The binder covered a surface of a BLUF domain protein from Brevundimonas subvibrioides made up of a helix, a neighbouring loop and a stretch near the C terminus. The binder was a helical miniprotein of 94 residues. All structures and binding effects described here were predicted by computation, and none was measured.

Target sequence: MSAANLEQLVYVSTSAVPLRSIMDVSDILEESARHNPANNITGALAFTQTRFVQLLEGSAGSIDVLLLRLMIDPRHADLVVIDRIPVETRSFPDWHMISPLFTPSGQARLDVLVANEMLPIEAFRLLLLEMIAEQALPAIAPRRRRRT

Starting binder sequence: MSELLEAIKAALEDEDGDLFSLEQVVLQVFQEVNEAENDSDNEELVEKIREVFKEARKEYKKERRENPDDNEEELMKILIKLLKEIVALLEEAQ

The two are predicted to dock like this:
């Protein structure tokens, strides 16, 4: 039922302020956690020092509404949609918005990817999945995976 | 939540921790708190934690703005204070 007309969108944008830590994006993460459940949106948000990279999953209508809000959000500019495609399943089914840690290695990998906005959406999706999987630490048990 | 509490306490006891390790803990705590909002028993606790986090974010950004080149120790103090406040809220909720 929830997979009908499921779409996946990736965009890149330029942050209005330098991004150096979770503290620079925590309000975005909180806002996503408040609004995404009601619209059945899942995804991931990564950032370099100057850029956002976000993957969004949901119905076409929910993505349309969210994209319009993102385009007028003053926290970033120059939003470029890499691609928007129909998909059969979610890549981040357990997270209304998850972010990988801000690490030098992750930053370098994202910088390479963002420098070539002509790369396919799968390259962005796979990097985001890898970055999050690499950051699951034994000090805090990862959130139990759920199917929706 | 109890696994979260134990992880925060472990991070606070790690005298060899650096700013990256503290930010890792803070991110994981914040993401778990945000996902817990769907449980009605946690709603008040989640809002209290978000308020403490909002104040810590304000202090963090101020310190970084005022001391852009030499702030790691003070930023760590801010994150440690945040984590201690979250521990107190979690223990009060139990």
């Amino acid at each position: 039922m929830s997979a009908a007309n499921l779409e996946q969108l990736v965009y890149v944008s330029t942050s209005a302020v330098p991004l150096r830590s979770i503290m620079d994006v925590s309000d975005i993460l909180e806002e996503s956690a408040r609004h995404n459940p009601a619209n059945n949106i899942t995804g991931a948000l990564a950032f370099t020092q100057t850029r956002f990279v976000q993957l969004l999953e949901g119905s076409a209508g929910s993505i349309d509404v969210l994209l319009l809000r993102l385009m007028i959000d003053p926290r970033h500019a120059d939003l470029v949609v890499i691609d928007r495609i129909p998909v059969e399943t979610r890549s981040f089914p357990d997270w209304h918005m998850i972010s990988p840690l801000f690490t030098p290695s992750g930053q370098a990998r994202l910088d390479v990817l963002v420098a070539n906005e002509m790369l396919p959406i799968e390259a962005f999706r796979l990097l985001l999945l890898e970055m999050i999987a690499e950051q699951a630490l034994p000090a805090i048990a990862p959130r139990r995976r759920r199917r929706t | 939540m109890s696994e979260l509490l134990e992880a925060i306490k472990a991070a606070l006891e790690d005298e060899d921790g650096d700013l990256f390790s503290l930010e890792q803990v803070v991110l994981q705590v914040f993401q778990e708190v945000n996902e817990a909002e769907n449980d009605s028993d946690n709603e008040e606790l989640v809002e209290k934690i978000r308020e403490v986090f909002k104040e810590a974010r304000k202090e963090y950004k101020k310190e970084r703005r005022e001391n852009p080149d030499d702030n790691e120790e003070e930023l760590m103090k801010i994150l440690i204070k945040l984590l201690k406040e979250i521990v107190a809220l979690l223990e009060e909720a139990q």

The starting design, which was the first parent, faced the target mainly with helices 2 and 3. Each trial was compared with the parent, the best design up to that point, and all mutations were in the binder.

Trial 1 combined Q24F, E37D and F53W. Gln24 had packed against target Leu101 and Leu137, Glu37 had grazed target Arg34, and Phe53 had rested on target Met23 and Ser26. Predicted binding was greatly reduced. No reliable pose emerged, so crowding by the larger aromatic rings remained only a guess.

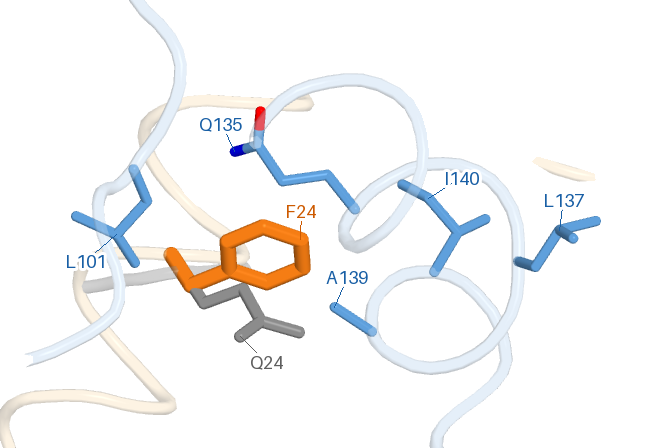
Q24F near target Leu101 and Leu137, with the old side chain gray, the new one orange and target residues blue. Each close-up shows one of several predicted models, with close polar atoms joined by dashes; the discussion ignores those that don't recur across predictions.

Trial 2 made L27P, N34H and E37I. Leu27 had lain against target Ile22, Ser99 and Leu101, Asn34 against target Ala33, and Glu37 at the edge of target Arg34. The set was predicted to be strongly deleterious, and the binder could not be placed with confidence. Proline lacks the amide hydrogen that a helix needs and may have distorted helix 2.

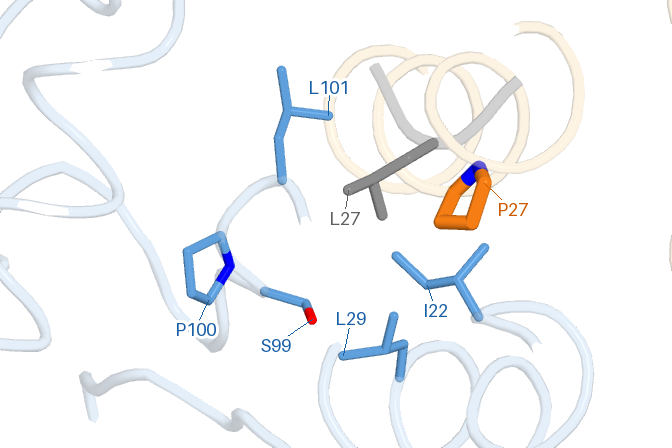
L27P beside target Ile22, Ser99 and Leu101.

Trial 3 introduced Q24W, N38W and E47W. Gln24 had contacted target Leu101 and Leu137, Asn38 had brushed target Pro37 and His96, and Glu47 had formed a salt bridge with target Arg34. These mutations were predicted to impair binding severely. Again there was no trustworthy pose, though added bulk and removal of the charge pair were plausible causes.

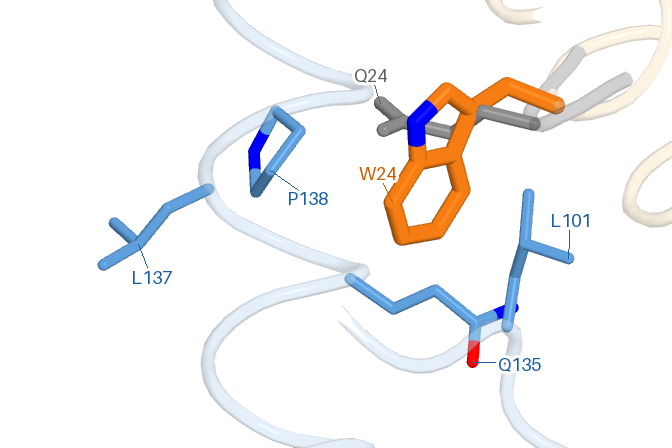
Q24W near target Leu101, Gln135 and Leu137.

Trial 4 tested F20E alone, replacing a ring that packed on target Thr103. Predicted binding was essentially unchanged. The glutamate only skimmed target Leu101 and Thr103, and binder Ala7 left target Ile140, suggesting that neither original contact contributed much.

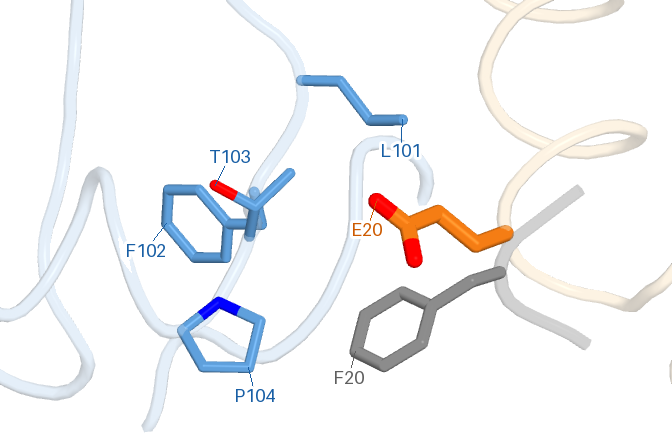
F20E beside target Leu101, Thr103 and Pro104.

Trial 5 combined V26S, E32V and E35A. Val26 had lightly touched target Ile22 and Met23, and Glu32 target Arg143, while Glu35 had packed on target Trp95 and hydrogen-bonded to target His96. The combination was predicted to impair binding. Ser26 stayed marginal and Val32 reached target Ile140 and Ala141, but Ala35 made no steady contact and binder Gln24 lost target Leu137. Shortening residue 35 may have cost more than the valine gained.

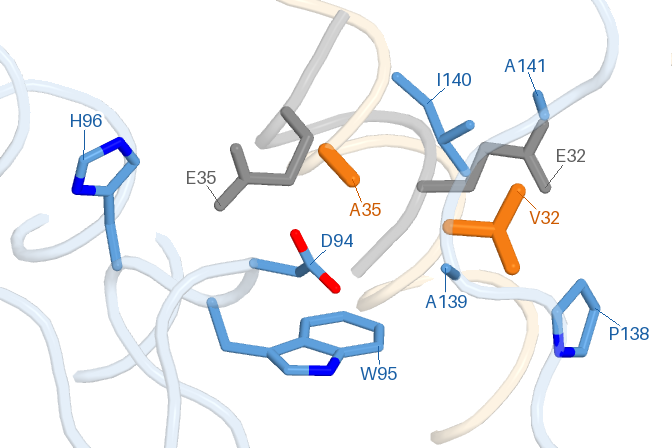
E35A and E32V with target Trp95, His96, Ile140 and Ala141.

Trial 6 made E3Q, E32P and E35K. Glu3 had no steady partner, Glu32 had grazed target Arg143, and Glu35 had engaged target Trp95 and His96. Predicted binding was reduced. In a shifted pose, Gln3 met target Pro138, Pro32 met target Ile140, and Lys35 kept target Trp95 without the hydrogen bonds. Binder Ala36 gained target Asp94 and Trp95, but binder Ala7, Gln24 and Gln28 lost C-terminal contacts, perhaps because proline disturbed helix 2.

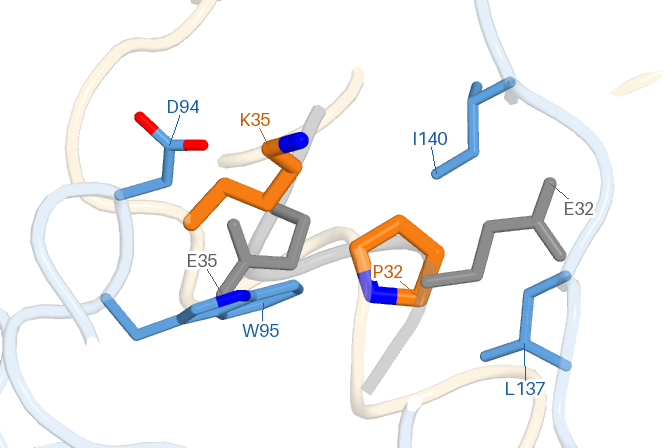
E35K and E32P near target Trp95 and Ile140, with the old binder laid onto the new pose.

Trial 7 brought together L27H, Q31N and E37L. Leu27 had packed on target Ile22, Ser99 and Leu101. Gln31 had touched target Trp95 and Ile98 and hydrogen-bonded to the target Ser99 backbone, and Glu37 had barely reached target Arg34. The set was predicted to improve binding and became the parent. The pose shifted, with His27 keeping the leucine's partners, adding target Phe47, and hydrogen-bonding to target Ser99 and the backbone of Ser99 and Pro100. Asn31 retained Ile98 and the backbone bond, while Leu37 had no steady contact. Histidine can both pack and satisfy exposed backbone groups, making it a likely contributor, although it was not tested alone.

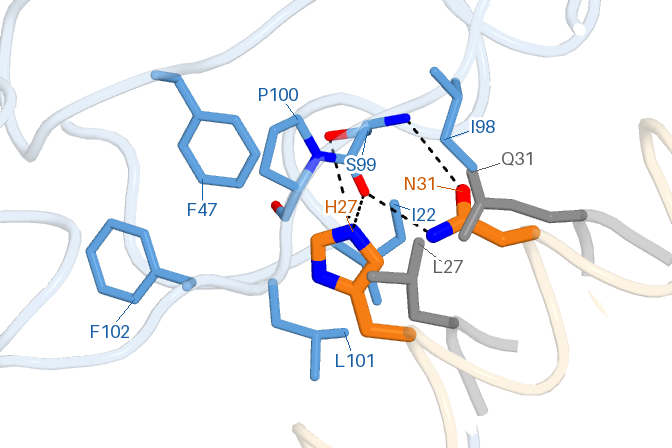
L27H and Q31N with target Ile22, Phe47, Ile98, Ser99 and Pro100.

Trial 8 made E23R, F30L and L79F. Glu23 had packed on target Ser21, Phe30 on target Ile22, Ser26, Leu29 and Glu30, and Leu79 on target Met23. The mutations were predicted to be deleterious. Arg23 and Phe79 kept the old partners, but Leu30 reached only Ile22 and Ser26, and the pose moved. Thinner packing or repulsion between Arg23 and nearby target Arg20 could have contributed.

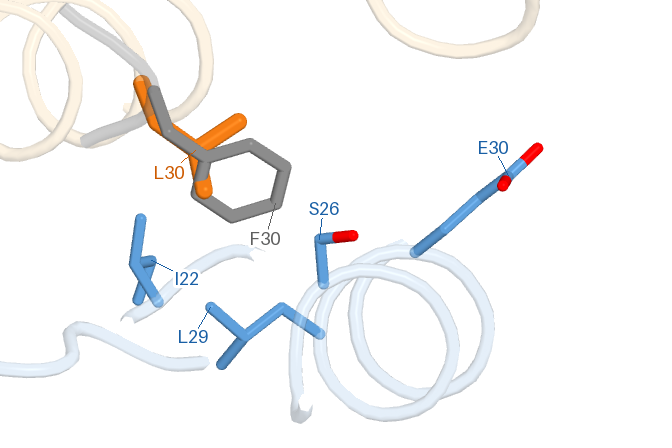
F30L against target Ile22, Ser26, Leu29 and Glu30.

Trial 9 tested V26A, trimming a side chain in slight contact with target Ile22 and Met23. It was predicted to be neutral. Ala26 still grazed Ile22, and other binder residues picked up target Arg20 and Asp24. The valine's bulk seemed dispensable.

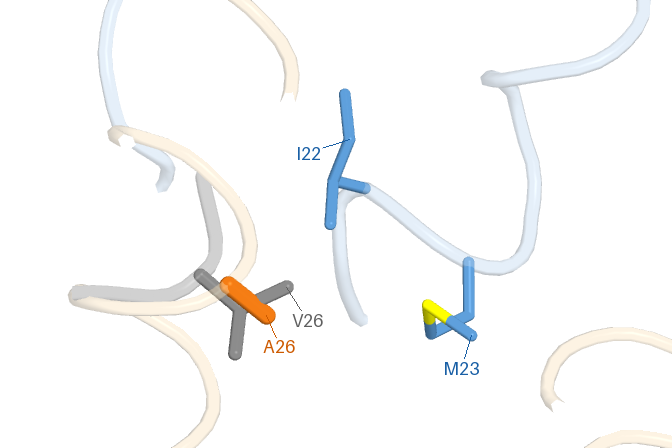
V26A beside target Ile22 and Met23.

Trial 10 combined A10K, F30L and E35K. Ala10 had no steady contact, Phe30 had covered target Ile22, Ser26, Leu29 and Glu30, and Glu35 in this parent had only packed on target Trp95. Predicted binding stayed about the same. Lys10 remained free, Leu30 lost only Glu30, and Lys35 kept Trp95. Leucine thus appeared able to serve at position 30, and either charge at 35.

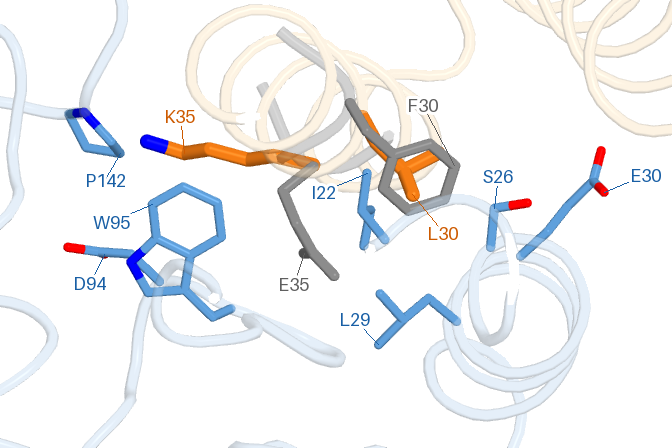
F30L and E35K with target Ile22, Leu29 and Trp95.

Trial 11 introduced L19M, E23K and H27F. Leu19 had brushed target Arg20, Glu23 had touched target Ser21, and His27 had packed and hydrogen-bonded along the target loop at Ser99 and Pro100. Predicted binding fell sharply. The pose shifted, leaving Met19 without a steady contact and Lys23 barely at target Leu101. Phe27 packed on target Ile22 and the loop but made no hydrogen bonds. Their loss was a likely cause, though a positive charge at 23 might also have mattered, as in trial 8.

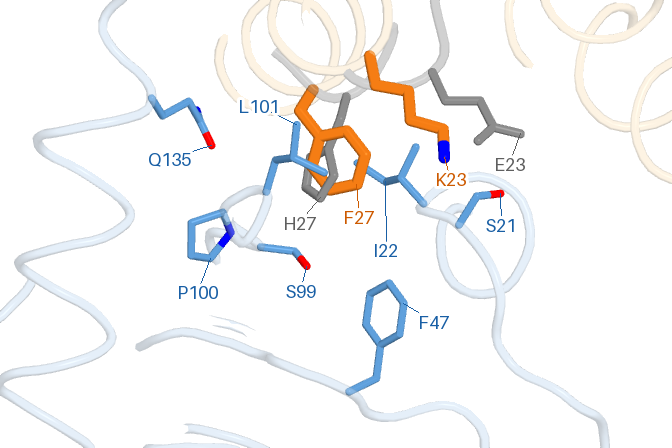
H27F and E23K near target Ser21, Ser99, Pro100 and Leu101.

Trial 12 tested Q28V. Gln28 had packed on target Leu101 and Leu137 and hydrogen-bonded to the target Gln135 backbone. Predicted binding was improved, and the mutation was carried forward. Val28 gave up the hydrogen bond but kept both leucines, and binder Leu19 and Glu23 gained packing on target Arg20. A compact nonpolar side chain probably suited this hydrophobic patch better than a flexible amide.

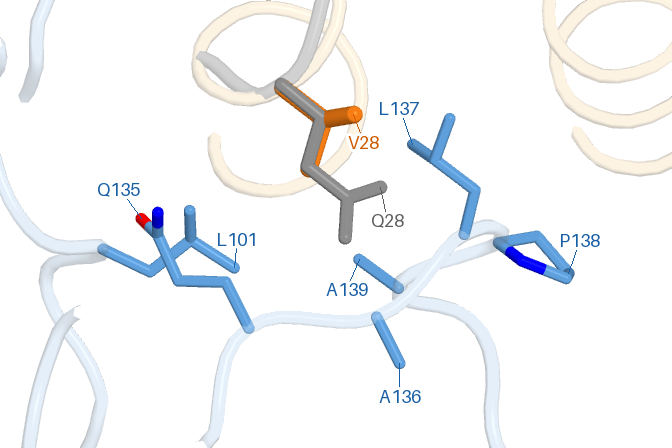
Q28V with target Leu101, Gln135 and Leu137.

Trial 13 made F20E, E23D and E35K. Phe20 had touched target Pro104, Glu23 had packed on target Arg20 and Ser21 with a salt bridge to the arginine, and Glu35 had lain on target Trp95. Together they were predicted to be neutral. Glu20 had no steady contact, Lys35 kept Trp95, and Asp23 exchanged the salt bridge for a hydrogen bond to Ser21. Either acid seemed acceptable at 23.

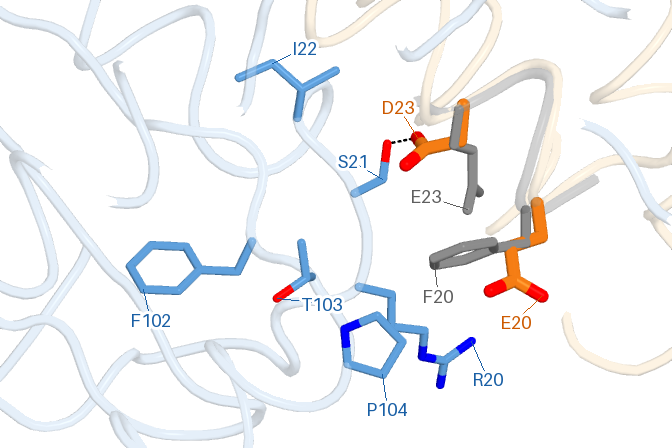
E23D and F20E near target Arg20, Ser21 and Pro104.

Trial 14 combined A11F, N34L and R50L. Ala11 had grazed target Ile140, Asn34 had hydrogen-bonded to the target Leu29 backbone, and Arg50 had packed on target Glu30 close to the like-charged target Arg34. The set was predicted to be beneficial and became the parent. Phe11 remained marginal, Leu34 packed on target Leu29, Glu30 and Ala33, and Leu50 kept Glu30. Binder Leu37 now reached target Ala33 and Arg34, although binder Arg57 lost its salt bridge to Glu30. Broader nonpolar coverage of the helix and relief of charge repulsion were both plausible reasons, and the trial could not separate them.

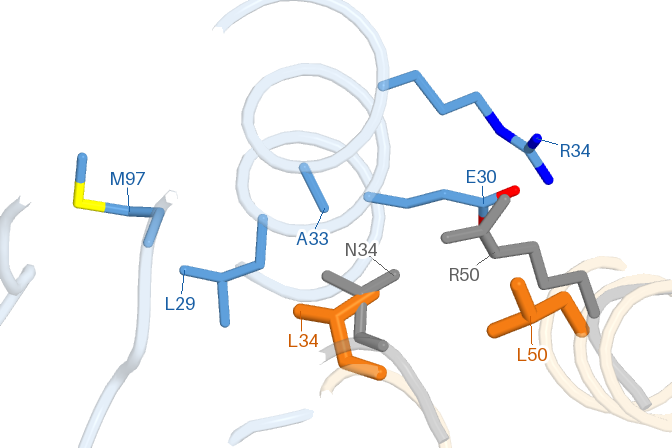
N34L and R50L against target Leu29, Glu30, Ala33 and Arg34.

Trial 15 tested R64I, where the arginine had packed on target Arg20 and formed a salt bridge with target Asp24. Predicted binding was little changed. Ile64 kept the packing without the bridge, so this charge pair apparently added little, perhaps because it sat beside another positive charge.

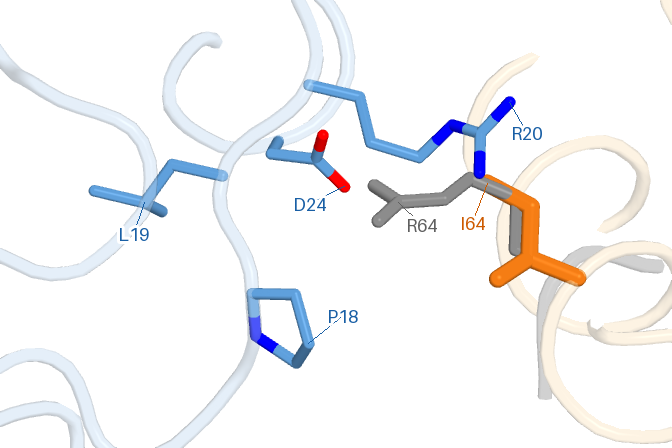
R64I near target Arg20 and Asp24.

Trial 16 made E6K, F30L and E35K. Glu6 had no steady partner, Phe30 had packed on target Ile22, Ser26 and Leu29, and Glu35 on target Trp95. No clear change in binding was predicted. Lys6 stayed off the target, Leu30 kept Ile22 and Ser26, and Lys35 kept Trp95, supporting the tolerance seen in trial 10.

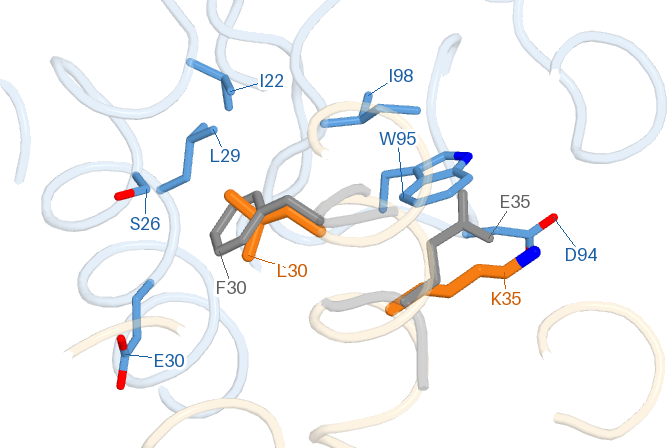
F30L and E35K with target Ile22, Ser26, Leu29 and Trp95.

The best design came from trial 14 and carried A11F, L27H, Q28V, Q31N, N34L, E37L and R50L. Its predicted binding was greatly improved over the start, and its interface was modelled with confidence.

Final binder sequence: MSELLEAIKAFLEDEDGDLFSLEQVVHVVFNEVLEALNDSDNEELVEKILEVFKEARKEYKKERRENPDDNEEELMKILIKLLKEIVALLEEAQ

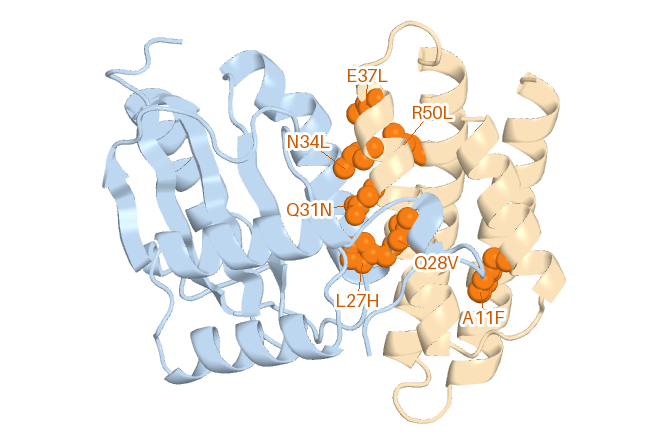
The final complex, with the target pale blue, the binder pale orange and side chains that differ from the start as orange spheres.

Against this target, the predictions favored a binder whose helix 2 paired hydrogen bonding to the loop with nonpolar packing on either side. Histidine at binder position 27 and a small amide at 31 bonded to the target Ser99 backbone. A compact hydrophobic residue suited 28, facing target Leu101 and Leu137 when introduced and Ile140 in the final model. Phenylalanine or leucine at 30 and leucines at 34, 37 and 50 covered the target helix from Ile22 to Arg34. Binder Phe53, Arg57 and Tyr60 surrounded target Met23, and Glu47 paired with target Arg34, though none was tested alone. Position 23 fared best with an acid, and 35 with a long side chain of either charge, while 20, 26 and 64 tolerated the single changes tried. The predictions argued against proline in helix 2, large aromatics at 24, a positive charge at 23 and a purely nonpolar ring at 27, with the caution that each appeared only alongside other mutations.